Substitutions in a nanobody designed against a glycerol operon regulatory protein

The target was the glycerol operon regulatory protein of Paenibacillus larvae, and the sequence used may represent only one domain of it. The site was a largely helical surface with adjoining strands, and the binder was a nanobody (VHH). All structures and binding outcomes described here were computed, and none was measured.

Target sequence: MTKVVDNMLKTLEKSLDLLEHFTEETPSWGVRELAKKMGLSHSIVYRILATYKKRGYLRQNPDTKKYELGLKFWGFGRLVQVG

Starting nanobody sequence: QVQLVESGGGLVQAGGSLRLSCAASGNLRDILSMGWYRQTPGSQRELVATIDYIDGKFAGNTNYVDSVKGRFTISGDNAKNTVYLQMSSLKPEDTAVYYCNLRKFDPSRGDAYDYWGQGTQVTVSS

Computed backbone of the complex, before any changes:
């Protein structure tokens, strides 16, 4: 059965998809690189990254301006870890 | 590489109204927001109002400093790349130099960058 995707959730889906690009192989991303990778505008990617940064999910290297996963995800990982 | 031209400042009596305009030109790619800030001598530049620029147009997402809520309204005209600040019920404490701001992503910096107008004086007399 095909699940109908709710158009109201498209921005959330993009924001979640963006996080999937942070891996051991590529732990950091700049706005321009990530926009190219995702086929999105610079302004859309910047807003998503800046929002994650403001809320503590990502951090930005002040010299390179690249983003990487922040400590808030480690906290969530601890909560998921049952034993 | 962005130019901002402000107009509409001046002298007005308390309780009066003014409308500030800011026309943007130059490299208008990757705009994030436009807005107005104000500054009095010896103080930091203070946010007054912003309007988001999403998908190539001014969006309805606005933000105001508490002291101007209900009295000031920010709006934009996409065709003219112009933002306006409608100022009503003006008070002497609104006296300041008002600066237009344009914030955009700058690919060469890898981050957001702010452009500023020259400033326009608003003086509210009692």
């Amino acid at each position: 059965m095909t699940k109908v995707v709710d158009n109201m959730l498209k921005t959330l889906e993009k924001s979640l998809d963006l996080l999937e690009h942070f891996t051991e192989e590529t732990p950091s991303w700049g706005v321009r690189e990530l926009a190219k990778k995702m086929g999105l505008s610079h302004s859309i990617v910047y807003r998503i990254l800046a929002t994650y940064k403001k809320r503590g999910y990502l951090r930005q290297n002040p010299d390179t301006k690249k983003y990487e996963l922040g400590l808030k995800f480690w906290g969530f990982g601890r909560l998921v870890q049952v034993g | 590489q962005v130019q901002l031209v402000e107009s509409g400042g001046g002298l007005v009596q308390a309780g009066g109204s003014l409308r500030l305009s800011c026309a943007a030109s130059g490299n208008l790619r990757d705009i994030l927001s436009m807005g107005w800030y104000r500054q009095t001598p010896g103080s930091q530049r203070e946010l007054v109002a912003t309007i988001d620029y999403i998908d190539g147009k001014f969006a309805g997402n606005t933000n105001y400093v508490d002291s101007v809520k209900g009295r000031f309204t920010i709006s934009g005209d996409n065709a003219k790349n112009t933002v306006y600040l409608q100022m009503s019920s003006l008070k002497p404490e609104d006296t300041a130099v008002y600066y237009c701001n344009l914030r955009k992503f700058d690919p060469s910096r890898g981050d957001a960058y702010d452009y500023w107008g020259q400033g326009t004086q608003v003086t509210v007399s009692s």

Residues are numbered sequentially along each chain, without an antibody numbering scheme. On the target, the site included the helical residues V31, R32, H42, S43, Y46 and R47 and the strand residues Q60, K65 and Y67, a mixture of basic, polar and nonpolar groups.

In the starting model, nanobody D30 in CDR1 lay against target H42 and hydrogen-bonded to it, while nanobody L32 rested on target S43, Y46 and R47. Nanobody L32 and Y53, the latter in CDR2, each made a backbone hydrogen bond to target R47. From CDR3, R103 hydrogen-bonded to target Y46, A112 sat against that same tyrosine, F105 nestled among target V31, H42 and Y46, and D111 formed a salt bridge with target K65.

Each step altered the incumbent, meaning the leading design at that point, and was judged against it. All substitutions were in the nanobody.

Step 1. P107L with A112N, both in CDR3, was predicted to be very harmful. P107 had only grazed target R32 and H42, whereas A112 had lain against target Y46. The variant could not be placed reliably on the target, so its contacts were unknown. Removing proline may have loosened the loop, or the larger, polar asparagine may have fitted poorly beside the tyrosine ring. The starting design remained the incumbent.

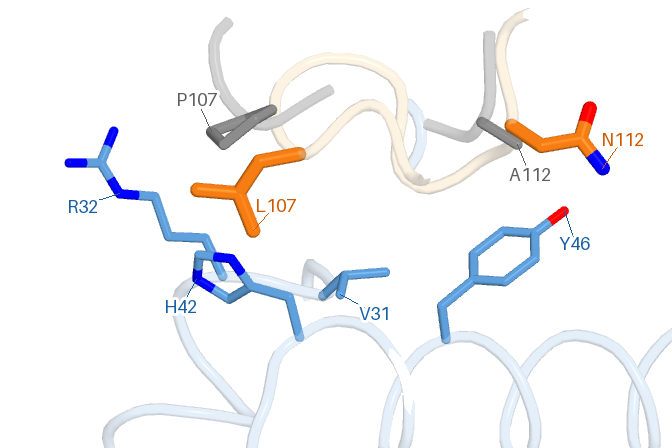
P107L and A112N are laid onto the earlier design's pose near target V31, R32, H42 and Y46, with old side chains in gray, new ones in orange and target residues in blue. Here and below, any dashes link polar atoms that lie close in one sampled model; some don't hold up in repeat predictions, and the text doesn't count them.

Step 2. I31K in CDR1 and D111S in CDR3 made the nanobody far less likely to bind, by the model. I31 had brushed target S43 and R47, and D111 had paired with target K65. No dependable binding arrangement emerged. Serine cannot form a salt bridge, and the lysine added positive charge near an arginine, so either change could have made the nanobody a poorer match for this basic surface. Neither was kept.

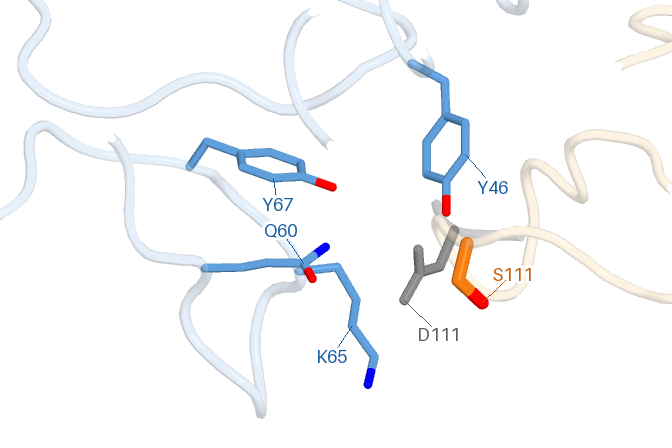
D111S is shown with target Y46, Q60, K65 and Y67.

Step 3. The pairing of D30R in CDR1 with P107G in CDR3 was predicted to do severe harm and was discarded. The model no longer settled on a position for the nanobody. Arginine replaced the short, acidic hydrogen-bonding partner of target H42 with a long, positive one. Glycine probably also made CDR3 more flexible where proline had lightly met target R32 and H42.

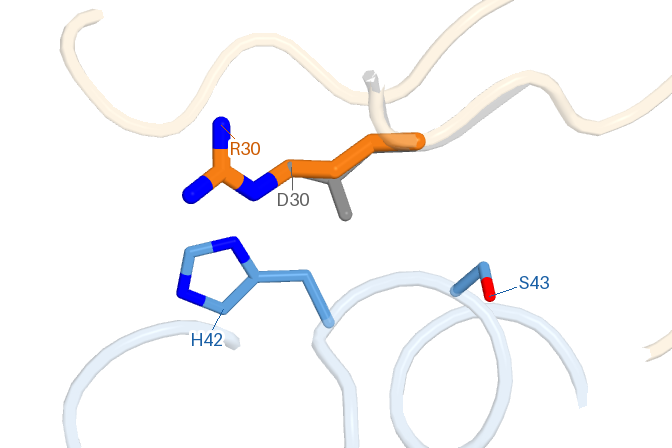
D30R is laid onto the earlier design's pose beside target H42 and S43.

Step 4. With I54P in CDR2 and F105I in CDR3, binding became much less likely, by the model. I54 had made only slight contact with target R47, but F105 had been seated among target V31, H42 and Y46. The variant's placement was too uncertain to interpret. Isoleucine is hydrophobic but lacks the reach and flat face of an aromatic ring, and proline may have distorted the backbone next to nanobody Y53. The incumbent stood.

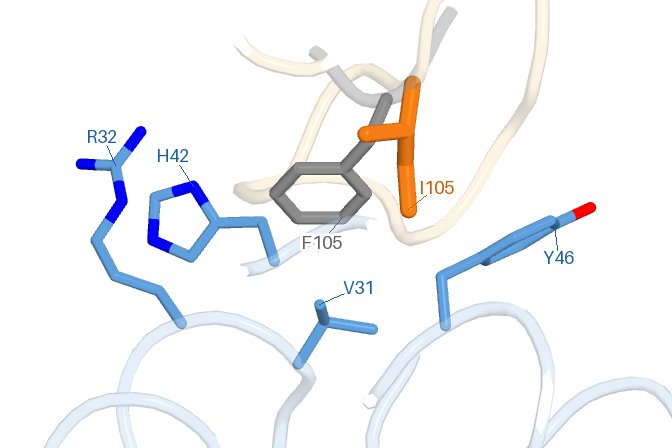
F105I is shown among target V31, R32, H42 and Y46.

Step 5. D30S in CDR1, combined with G110W in CDR3, was predicted to be strongly harmful. D30 had hydrogen-bonded to target H42, G110 had skirted target Q60 and K65, and the variant gave no trustworthy complex. Serine can hydrogen-bond, but it is shorter than aspartate and uncharged. Tryptophan, meanwhile, put the largest side chain where there had been none and may not have fitted. Both were dropped.

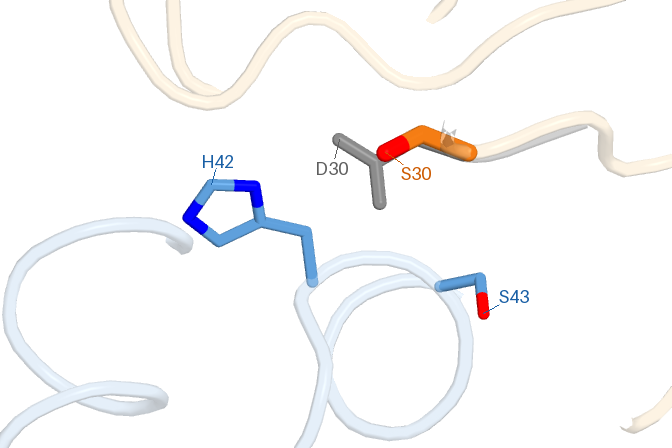
D30S is laid onto the earlier design's pose next to target H42 and S43.

Step 6. D55Q in CDR2 together with D111F in CDR3 left the design far less likely to bind, by the model, which found no convincing placement. D55 had been only marginally in contact with target I44, while D111 had supplied the salt bridge to target K65. The pair removed negative charge from both loops and offered the lysine a bulky, nonpolar ring. As in step 2, loss of the salt bridge was a plausible but unisolated cause. The incumbent was unchanged.

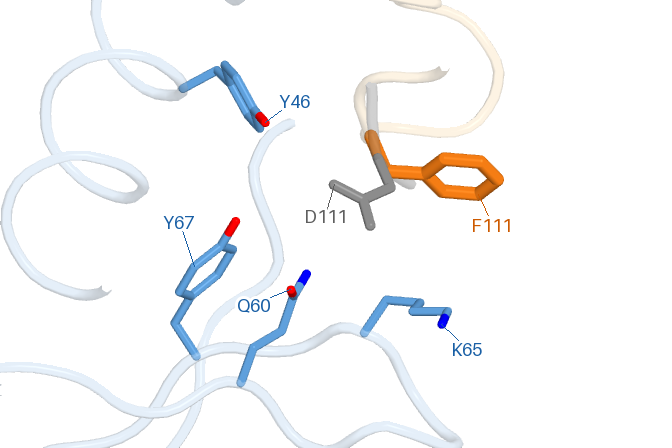
D111F is shown with target Y46, Q60, K65 and Y67.

Step 7. D106E and S108A, both in CDR3, were predicted to be helpful. Neither position touched the target consistently before or after, so the contacts did not explain the gain. Glutamate kept the negative charge on a longer side chain, and alanine removed a hydroxyl group, which together may have altered the loop's preferred shape. The variant became the incumbent.

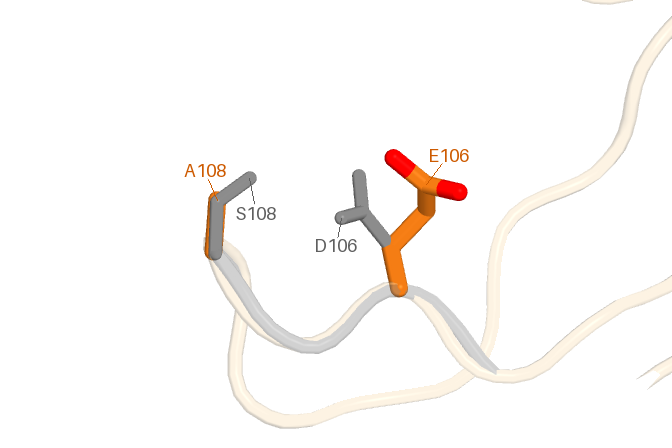
D106E and S108A are shown, with no target residue close enough to be drawn.

Step 8. I31L in CDR1 and Y53H in CDR2 yielded a design more likely to bind, by the model. L31 grazed target S43 and R47 just as isoleucine had, and H53 retained the backbone hydrogen bond to target R47. One change moved the branch point of a hydrophobic side chain, and the other introduced a smaller polar ring. The unchanged contacts did not reveal which mattered or why. Both were carried forward, joining E106 and A108.

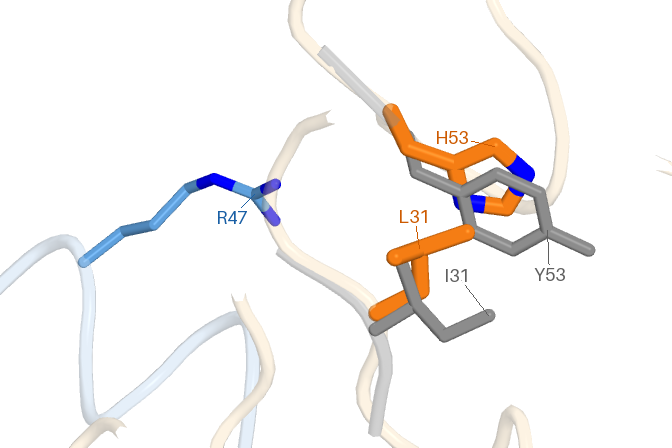
Y53H and I31L are shown with target R47.

Step 9. A112I, a single substitution in CDR3, was predicted to be highly harmful. Alanine's methyl group had rested against target Y46, and with isoleucine the complex could not be modelled with confidence. Added hydrophobic surface was evidently no advantage here. The likeliest inference was that the space beside the tyrosine admitted only a small side chain, which also fitted the result with asparagine in step 1. A112 was retained.

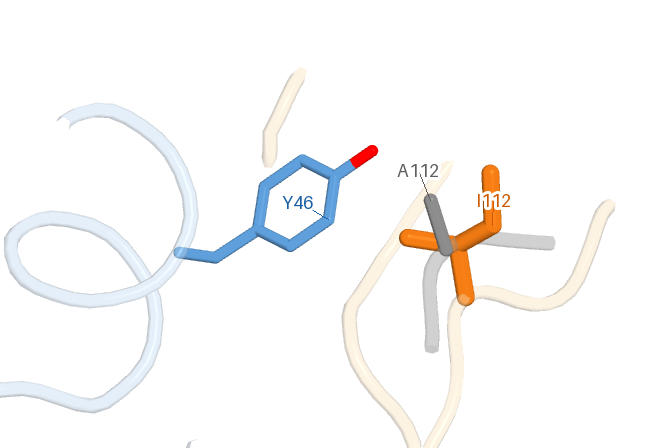
A112I is shown against target Y46.

Step 10. After L31F in CDR1, the nanobody was less likely to bind, by the model. Leucine had lightly touched target S43 and R47, whereas phenylalanine only brushed R47. The larger ring thus gained no purchase on the target. This peripheral position appeared to suit a medium-sized aliphatic residue, although so small a change in contact explained the result only in part. The incumbent kept L31.

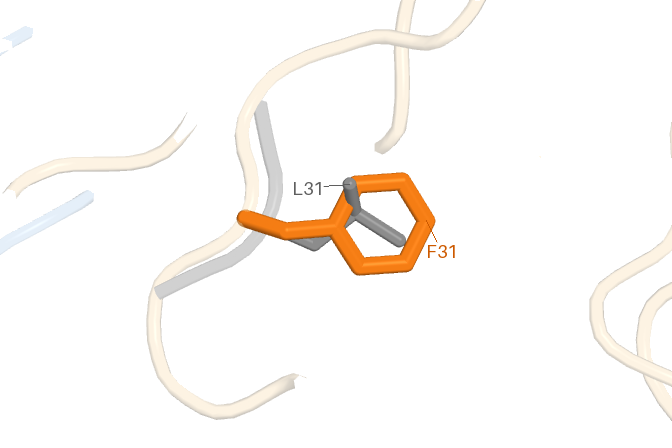
L31F is shown, with no target residue near enough to be drawn.

Step 11. Predicted harm was large for D30N in CDR1 with G110P in CDR3, and the pair was set aside. D30 had been bonded to target H42, and G110 now lay at the fringe of target V31, Q60 and K65. No reliable arrangement was obtained for the variant. Asparagine preserves the shape of aspartate without its charge, so the charge may have mattered. However, proline forbids many backbone conformations open to glycine and could have accounted for the loss by itself.

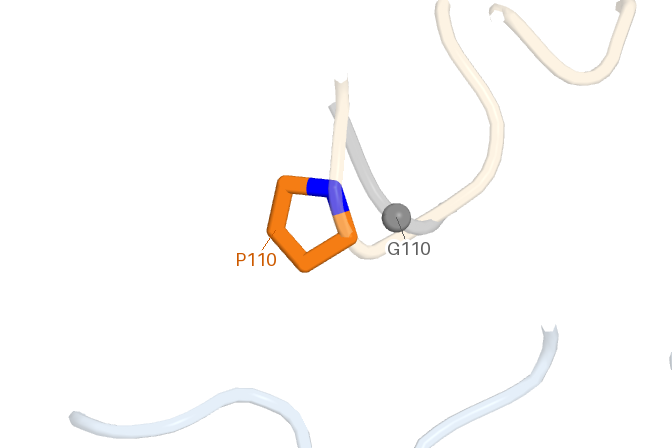
G110P is shown, with no target residue within drawing range.

Step 12. L32Y in CDR1 plus G110W in CDR3 made binding far less likely, by the model, and left the nanobody's position unresolved. L32 had fitted against target S43, Y46 and R47 while making a backbone hydrogen bond to R47. Tyrosine may have been too large for that spot. Yet tryptophan at position 110, where glycine had only skimmed the target, had also featured in step 5, so the tyrosine could not be singled out. The incumbent was retained.

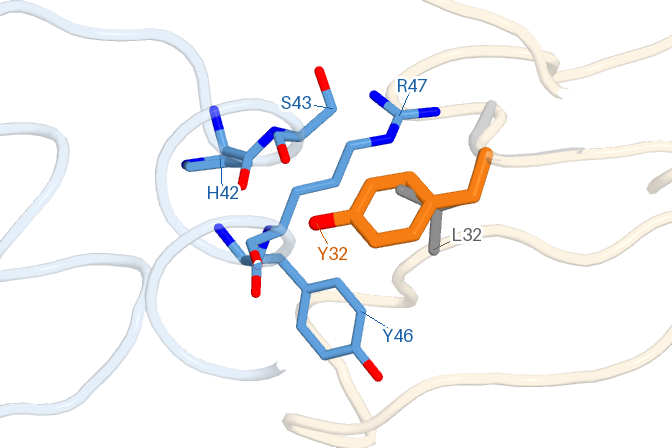
L32Y is laid onto the earlier design's pose near target H42, S43, Y46 and R47.

Step 13. H53F in CDR2 and D111E in CDR3 were together predicted to be harmful. F53 kept the backbone hydrogen bond to target R47, and E111 still lay against target K65 and formed the salt bridge. Elsewhere, nanobody F105 lost the contact it had made with target R32 in the incumbent. The longer glutamate may have shifted CDR3, or phenylalanine may have suited its surroundings less well than polar histidine. Neither substitution was adopted.

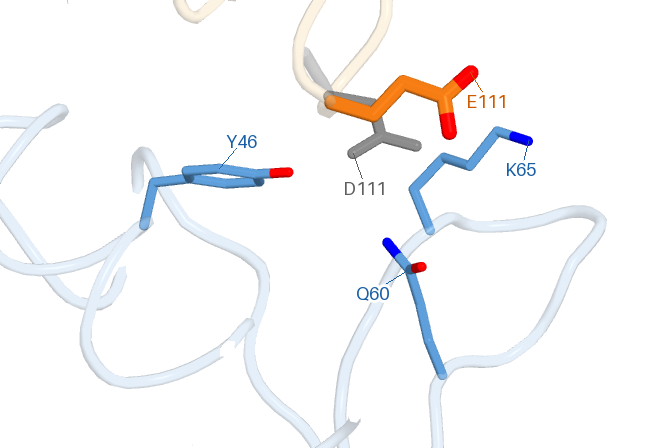
D111E is shown with target Y46, Q60 and K65.

Step 14. G110D, alone in CDR3, was predicted to be helpful. Glycine had merely brushed target V31, Q60 and K65. Aspartate settled against target G30, V31 and R32, hydrogen-bonded to the backbone of V31 and R32, and formed a salt bridge with R32. A short carboxylate can accept hydrogen bonds from backbone amides while pairing with a nearby arginine, which probably explained the gain. Tryptophan and proline had offered neither ability. This design became the incumbent.

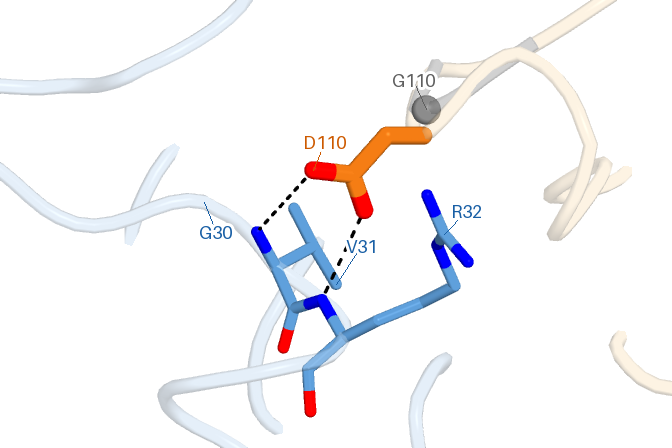
G110D is shown with target G30, V31 and R32.

Step 15. With D52N in CDR2 and D110Q in CDR3, the design was much less likely to bind, by the model. In the incumbent, D52 had formed a salt bridge with target R47, which N52 only grazed. Q110 kept a hydrogen bond to the backbone of target R32 and lay against R32 and K65, but it lost the salt bridge and the contacts with target G30 and V31. Neutral amides therefore seemed poor replacements for carboxylates facing these arginines, although the share of each was unknown. Both aspartates stayed.

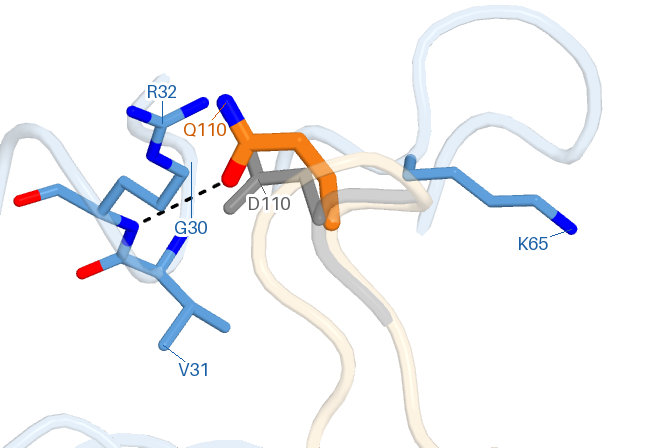
D110Q is shown with target G30, V31, R32 and K65.

Step 16. L32I in CDR1 with D110I in CDR3 was predicted to be severely harmful, and no credible placement resulted. L32 had rested on target S43 and Y46 and made a backbone hydrogen bond to R47. Isoleucine branches closer to the backbone and may have disturbed that fit. At position 110, its nonpolar side chain could supply neither the hydrogen bonds to target V31 and R32 nor the salt bridge. The incumbent was left as it was.

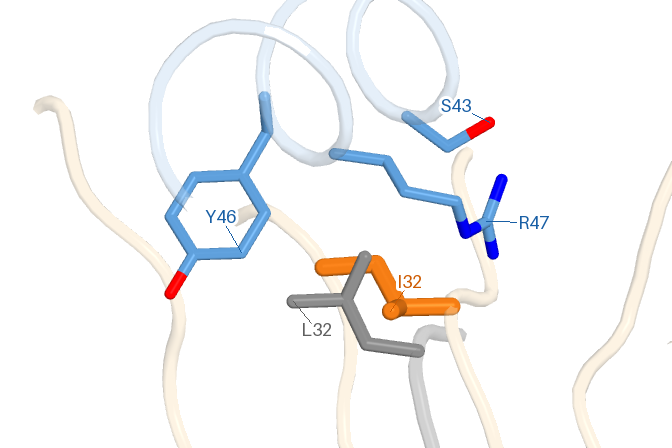
L32I is shown with target S43, Y46 and R47.

The best design overall was that of step 14, which carried I31L, Y53H, D106E, S108A and G110D. It was far more likely to bind than the starting design, by the model, although its predicted interface was only moderately certain.

Final nanobody sequence: QVQLVESGGGLVQAGGSLRLSCAASGNLRDLLSMGWYRQTPGSQRELVATIDHIDGKFAGNTNYVDSVKGRFTISGDNAKNTVYLQMSSLKPEDTAVYYCNLRKFEPARDDAYDYWGQGTQVTVSS

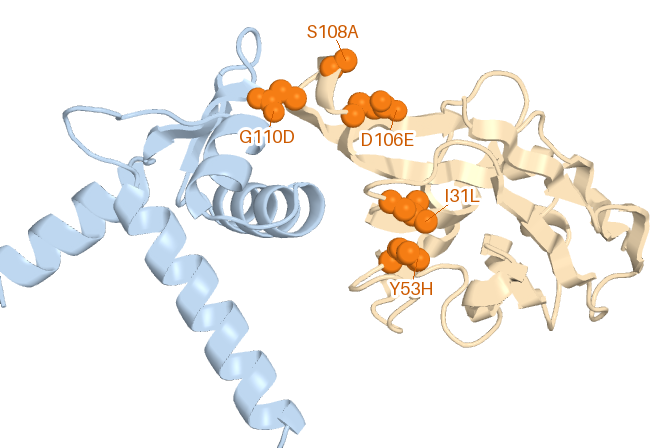
The whole final complex is shown with the target in pale blue, the nanobody in pale orange and the side chains that differ from the start as orange spheres.

Taken together, the predictions favored short acidic side chains facing the target's basic and polar groups. Nanobody D110 engaged target R32 and the adjacent backbone, D52 paired with target R47, D111 paired with target K65, and D30 hydrogen-bonded to target H42. The evidence was most direct for D110, since the other aspartates were only ever replaced alongside another change.

Between these polar contacts, the predictions favored a close fit around target Y46. The nanobody provided it with an aromatic ring at 105, a leucine at 32, a small alanine at 112 and a hydrogen bond from R103. Nanobody P107 lay against target H42 and made a backbone hydrogen bond to target R32, while L32 and H53 made backbone hydrogen bonds to target R47. Nanobody L31 and H53 had been favored only as a pair, as had E106 and A108.

The clearest things to avoid, by the model, were a larger side chain at nanobody position 112 and an aromatic ring at 31. With less certainty, because the changes came in pairs, the predictions also argued against neutralizing or lengthening the interface aspartates, placing a bulky nonpolar residue or proline at 110, and replacing L32, F105 or P107.